The target is Protein yippee-like, from Mesangiospermae.

Target sequence: MGRLYIETVQNSGGEGGEGRVRKIFKCKWCKVEFASYYDILSKDFQGRFGRAYLFRNVVNISLGPSEERLLVSGWHTVCDIYCTSCQQILGWKYEKAYEESQKYKEGMYILEKERMLKEGW

Starting nanobody: EVQLQASGGGLVQAGGSLRLSCAASGRTSSLNVMAWFRQAPGKEREFVTAISLKNGRASYTDSVKGRFTISRDNAKNTVYLEMNSLKPEDTAVYYCATARPNWAGDVIDPSTFSYWGQGTQVTVSS

Here is the predicted structure of the unmutated complex.
């Protein structure tokens, strides 16, 4: 088992991010970086306790147990996600969507808006 | 938009049965889930059960498993809650709820639901 490792969010959205303003989301409590603004796939999500954003890539998180959960969008298998530094719950990772129309979410993450701070805008 | 009408409540003795209905009207074709919550006096609204409108698979809170059955009739835009072996602790106002399919929230959390019925009183006497 390795030591806790804290990463810096890279400027996502492709090679040659030259001139692009760095916009990141950070843990509200301990300020570690989670995700780039440019990795948002949708802002029209709801987490457990508030509005959430769907991200394709997230760092500095740890996964909870895999669970089947009935969401308002249908049955899914998810893992809750936690800040690796302070262990605050942040949202969840989609592992499996049972409805074909929802499979685009598999492997993606939701992070609850109120659990994050913005940096760079 | 979506309007929900809950009905079928009443007074029943312990061990009895009731059947609740929740009829949806308005823009119902986009709905994926319908749920029942209940609220006893002085307590917070709590999850009872929910059903996927797409495949009919249901989820139940532990205290009602084996006694309550949710079902759907998509042609009538209605879900039903058959409540058997009722106990005094089942006494509450029962609310049906639904949400837009784009939301990712867990059905056990009432804050994820954007449309609510008025509620129907269920009273179970000893």
């Amino acid at each position: 088992m390795g030591r806790l490792y804290i990463e810096t969010v890279q400027n996502s959205g492709g090679e040659g991010g030259e001139g692009r303003v760095r916009k990141i989301f950070k843990c509200k409590w301990c300020k570690v970086e989670f995700a780039s603004y440019y990795d948002i796939l949708s802002k029209d999500f709801q987490g457990r306790f508030g509005r959430a954003y769907l991200f394709r890539n997230v760092v500095n998180i740890s996964l909870g147990p895999s669970e089947e959960r009935l969401l308002v969008s249908g049955w899914h298998t998810v893992c809750d996600i936690y800040c690796t530094s302070c262990q605050q719950i942040l949202g969840w990772k989609y592992e499996k969507a049972y409805e074909e129309s929802q499979k685009y979410k598999e492997g993606m993450y939701i992070l609850e808006k109120e659990r994050m701070l913005k940096e760079g805008w | 938009e979506v309007q929900l009408q809950a009905s079928g409540g009443g007074l029943v003795q312990a061990g009895g049965s009731l059947r609740l209905s929740c009829a949806a009207s308005g823009r119902t074709s986009s709905l994926n889930v319908m749920a029942w919550f209940r609220q006893a006096p002085g307590k917070e609204r709590e999850f009872v059960t929910a059903i996927s409108l797409k495949n009919g698979r249901a989820s139940y809170t532990d205290s009602v498993k084996g006694r309550f059955t949710i079902s759907r009739d998509n042609a009538k835009n209605t879900v039903y809650l058959e409540m058997n072996s009722l106990k005094p602790e089942d006494t509450a106002v029962y609310y049906c709820a639904t949400a837009r399919p784009n939301w990712a929230g867990d059905v056990i959390d009432p804050s994820t639901f954007s449309y609510w019925g008025q509620g129907t009183q269920v009273t179970v006497s000893s």

All structures and binding outcomes here are computed predictions, not laboratory measurements.

The first design changes the binder's Val33 to Thr, in CDR1, and is predicted to improve binding. Valine simply rests against target Val72. Threonine keeps that contact, reaches target Leu70 and hydrogen-bonds to the target backbone at Leu71, Val72 and Gly74. A hydroxyl on a side chain of similar size probably suits this exposed backbone, although the pose also shifts and rearranges the CDR3 contacts. This design becomes the reference, the best so far, on which further edits are made.

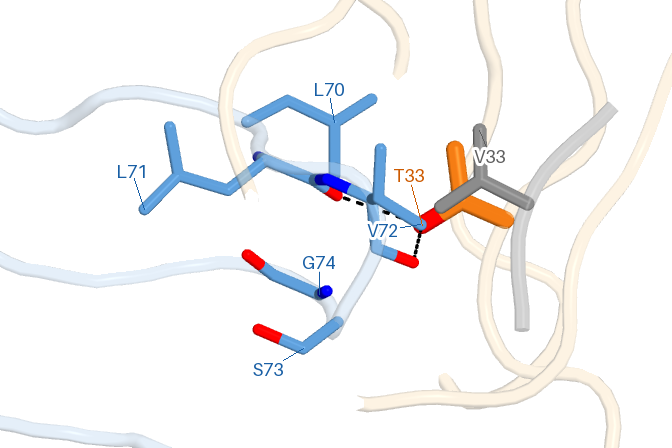
Val33 to Thr beside target Leu70 through Gly74, with the old side chain gray, the new one orange and target residues blue. Throughout, dashed lines are the polar contacts of just the one model drawn; the description keeps to bonds found in a majority of the models.

Changing the binder's Thr33 to Asp makes predicted affinity fall sharply. No reliable pose emerges, so there are no new contacts to inspect. A charged carboxylate is plausibly hard to bury among backbone carbonyls and the target's nonpolar Leu70 and Val72. Thr33 stays.

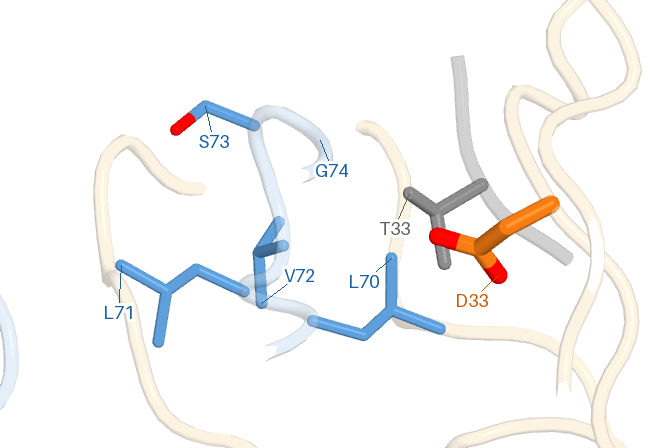
Thr33 to Asp, with target Leu70 through Gly74.

In CDR3, Asp106 to Leu is inferior to the reference by the score. The aspartate hydrogen-bonds to target Val72, Ser73 and Tyr94 and forms a salt bridge with target Lys105, besides touching Phe45 and Leu71. Leucine only lies against target Arg69 and Leu71, which apparently does not repay the lost polar contacts.

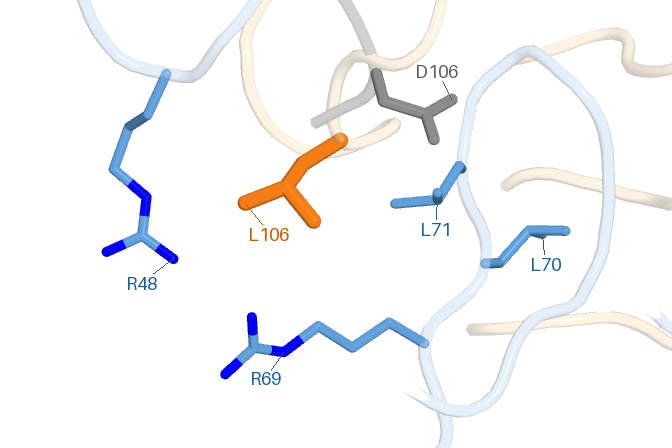
Asp106 to Leu near target Arg48, Arg69, Leu70 and Leu71.

Asp106 to Ser, at the same binder position, also lowers predicted affinity. Serine merely grazes target Leu70, Leu71 and Val72. It is polar but shorter than aspartate and uncharged, so polarity alone seems insufficient.

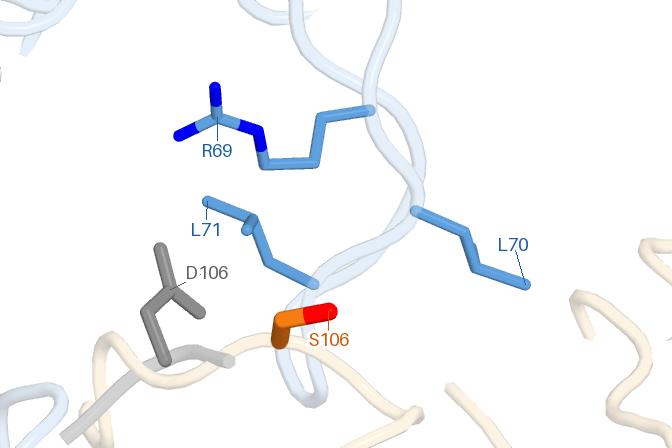
Asp106 to Ser near target Arg69, Leu70 and Leu71.

With the binder edit Asp106 to Ile, the modelled interface deteriorates. Isoleucine meets target Arg48, Leu71 and Trp92, but the aspartate's hydrogen bonds and salt bridge are gone. Nonpolar packing again looks like a poor exchange, and the reference keeps Asp106.

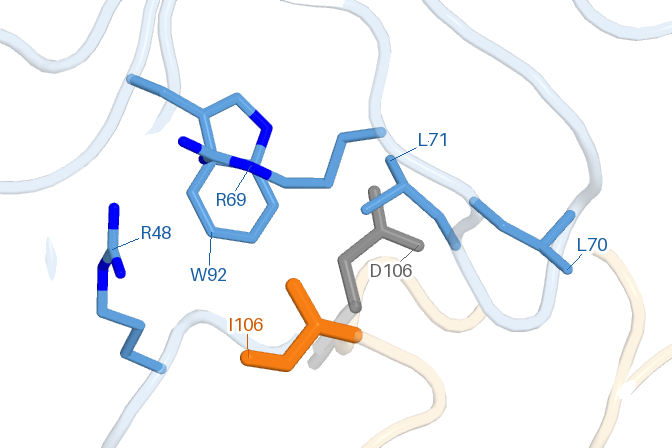
Asp106 to Ile among target Arg48, Arg69, Leu71 and Trp92.

The next design combines Thr33 to Val with Ile108 to Thr in the binder, and predicted affinity is essentially unchanged. Val33 touches target Leu70 and Val72 without threonine's hydrogen bonds, while Thr108 gives up isoleucine's contacts with target Leu70, Leu71 and Val72. The pose shifts, bringing other CDR3 residues against target Phe45, Gln46 and Val72, which may offset these losses. Neither edit is kept.

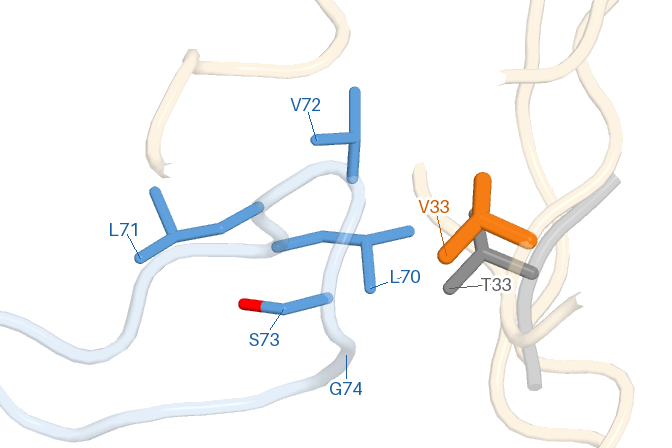
Thr33 to Val beside target Leu70 through Gly74.

Trp103 to Ser, in CDR3, is superior by the score. Neither residue holds a consistent contact with the target, and the binder's Pro101 loses its contact with target Ser73, so the contacts do not explain the gain. Ser103 joins Thr33 in the reference.

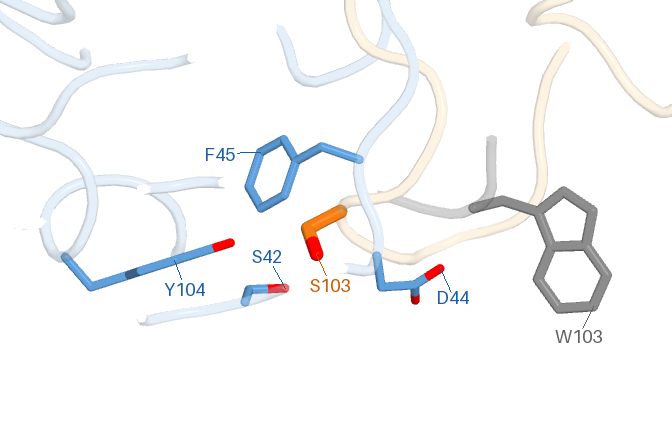
Trp103 to Ser, with target Ser42, Asp44, Phe45 and Tyr104.

Pairing Gly105 to Lys with Ile108 to Thr, both in CDR3, is predicted to impair binding. Like the glycine, the lysine only brushes the target around Gln46 and Val72, while Thr108 loses the packing against target Leu70 and Leu71. Losing either glycine's flexibility or isoleucine's nonpolar surface could be responsible, and both edits are dropped.

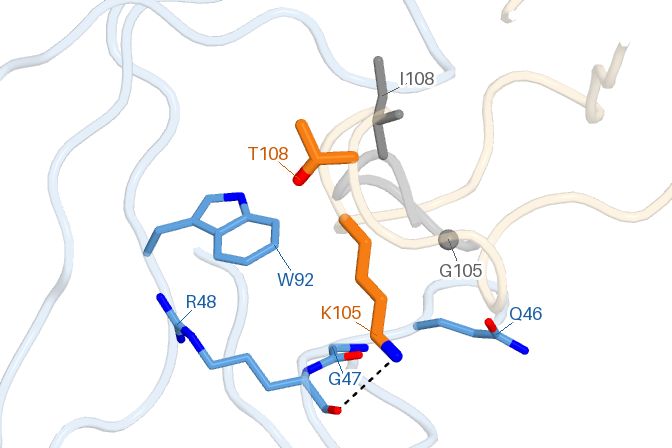
Gly105 to Lys and Ile108 to Thr, with target Gln46, Gly47, Arg48 and Trp92.

Predicted affinity is much lower after the binder edit Asp106 to Val. In the current reference, aspartate lies against target Leu71 and shares a backbone hydrogen bond with target Val72; valine trades these for contact with target Trp92. Its branched, nonpolar side chain may disturb how the loop sits. Aspartate, favored over every replacement tried, remains.

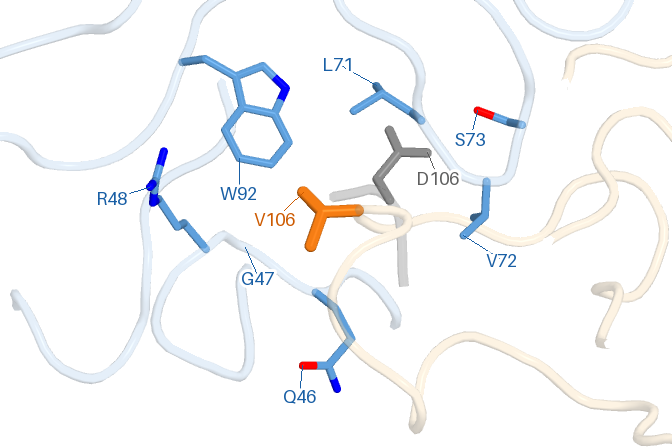
Asp106 to Val, with target residues including Leu71, Val72 and Trp92.

Ser52 to Met in CDR2 comes together with Ser103 to Tyr in CDR3, and the modelled interface deteriorates markedly. Where Ser52 skims target Leu70 and Trp75, methionine presses against Gly74, Trp75 and Glu99. Tyr103 gains only glancing contact with target Val72 and Ser73. The binder's Lys54 acquires a salt bridge to target Glu99, but its Asn32 and Thr33 lose their packing against target Ser73 and Leu70, respectively. Added bulk may be displacing CDR1, though neither edit can be blamed individually. The reference stands.

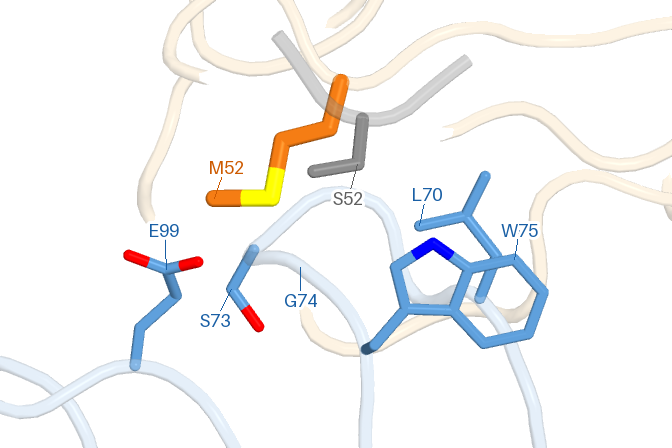
Ser52 to Met near target Leu70, Gly74, Trp75 and Glu99.

With Asn32 to Tyr in CDR1 and Thr112 to Val in CDR3, predicted affinity rises. Asparagine touches only target Ser73; tyrosine also lies along target Glu99 and Gln102 and hydrogen-bonds to Ser101 and Gln102 in a target helix. Val112 leaves target Gln46 and sits loosely near Gly47, Arg48 and Val72. Elsewhere, binder Asn102 pairs its backbone with that of target Gln46, and binder Ala104 meets target Ile110. Tyrosine's reach is a plausible explanation, but the edits are not tested separately. Both enter the reference.

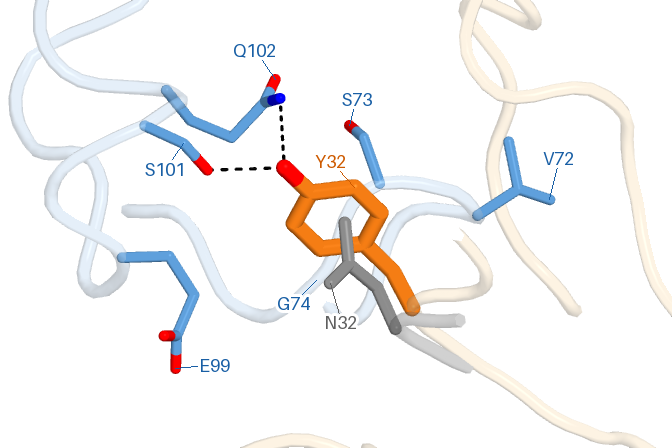
Asn32 to Tyr, with target Ser73, Glu99, Ser101 and Gln102.

A binder carrying Thr33 to Arg and Ser59 to Gly is far inferior by the score. It cannot be placed on the target with confidence. Arginine may be too long and too charged for threonine's spot beside target Leu70 and Val72, while glycine removes a side chain that rests on target Leu70 and Trp75. Both edits are discarded.

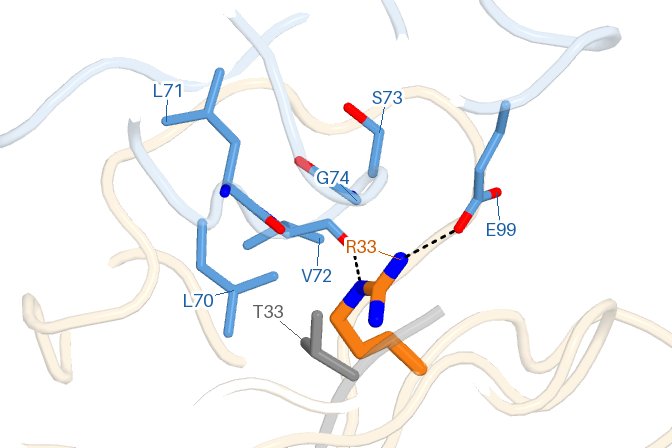
Thr33 to Arg, with target Leu70 through Gly74 and Glu99.

Ala104 to Val, in CDR3, improves the modelled interface. Valine preserves alanine's backbone hydrogen bond with target Gln46 and its contacts with target Phe45 and Ile110, and it also reaches target Trp92. The extra methyl groups probably fill this hydrophobic patch more completely. Binder Val112 also settles against target Arg48, while binder Ser103 leaves target Val72. Val104 is carried forward.

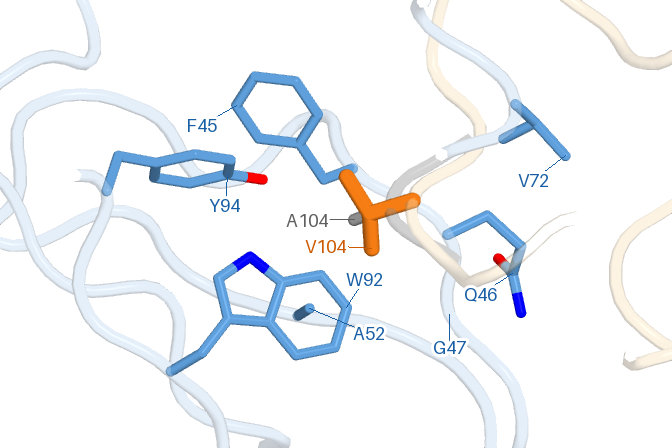
Ala104 to Val among target Phe45, Gln46, Trp92 and Tyr94.

Changing the binder's Phe113 to Met lowers predicted affinity. The aromatic ring sits against target Val72, which methionine hardly reaches. The pose shifts, and hydrogen bonds disappear between binder Tyr32 and target Gln102, and between binder Asn102 and target Asp44 and Gln46. The rigid ring may help hold the binder's orientation, and it is retained.

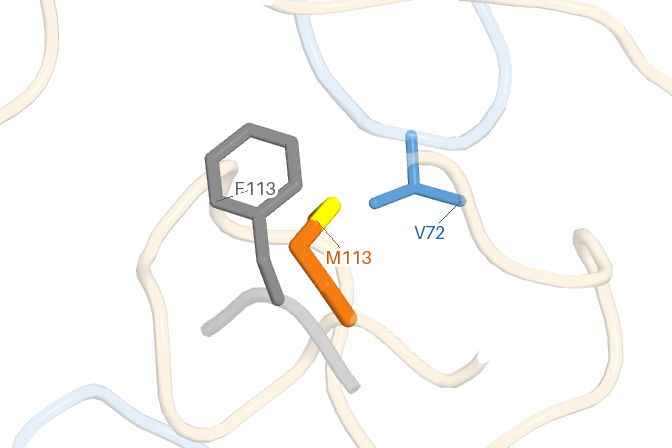
Phe113 to Met beside target Val72.

Val107 to Tyr, in CDR3, is predicted to impair binding severely. Valine nestles against target Leu70, Leu71 and Val72 and pairs its backbone with Leu70. Tyrosine instead lies by target Gly47 and Arg48, hydrogen-bonding to Gln46 and Arg48. In the shifted pose, binder Asn102 and Val104 lose their backbone bonds to target Gln46. The ring seems too large for valine's place, and the edit is rejected.

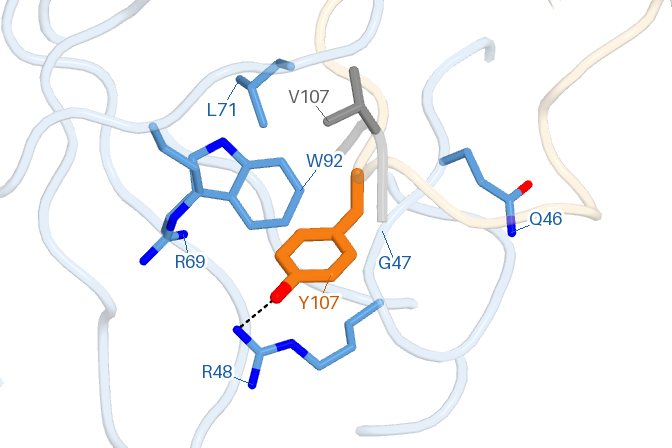
Val107 to Tyr, with target Gln46, Gly47, Arg48 and Leu71.

The best design overall carries Asn32 to Tyr, Val33 to Thr, Trp103 to Ser, Ala104 to Val and Thr112 to Val. It is far superior to the starting nanobody by the score, and its interface is predicted with confidence.

Final sequence: EVQLQASGGGLVQAGGSLRLSCAASGRTSSLYTMAWFRQAPGKEREFVTAISLKNGRASYTDSVKGRFTISRDNAKNTVYLEMNSLKPEDTAVYYCATARPNSVGDVIDPSVFSYWGQGTQVTVSS

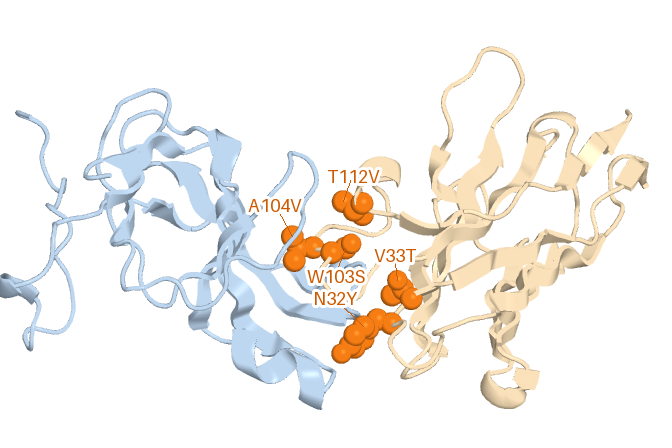
The whole final complex, with the target pale blue, the binder pale orange and side chains that differ from the start as orange spheres.

The predictions favor a binder that surrounds target Leu70, Leu71 and Val72 with close packing and hydrogen bonds to the backbone. On the binder, that means a small hydroxyl-bearing threonine at 33, a compact valine at 107 and an aromatic ring at 113, with Gly105 pairing through its backbone. A modest hydrophobic side chain at binder position 104 suits target Phe45, Trp92 and Ile110. Tyr32, favored together with Val112, extends the binder to the target helix. Around these, binder Arg57 and Asp109 form salt bridges with target Glu68 and Arg48, though no edit tests them. Aspartate is preferred at binder position 106, despite having no steady contact in the final complex, and serine is preferred to tryptophan at 103.

The predictions argue against charge at binder position 33, nonpolar residues or serine at 106, a large ring at 107, flexible methionine at 113, and added bulk at 52 and 103 together.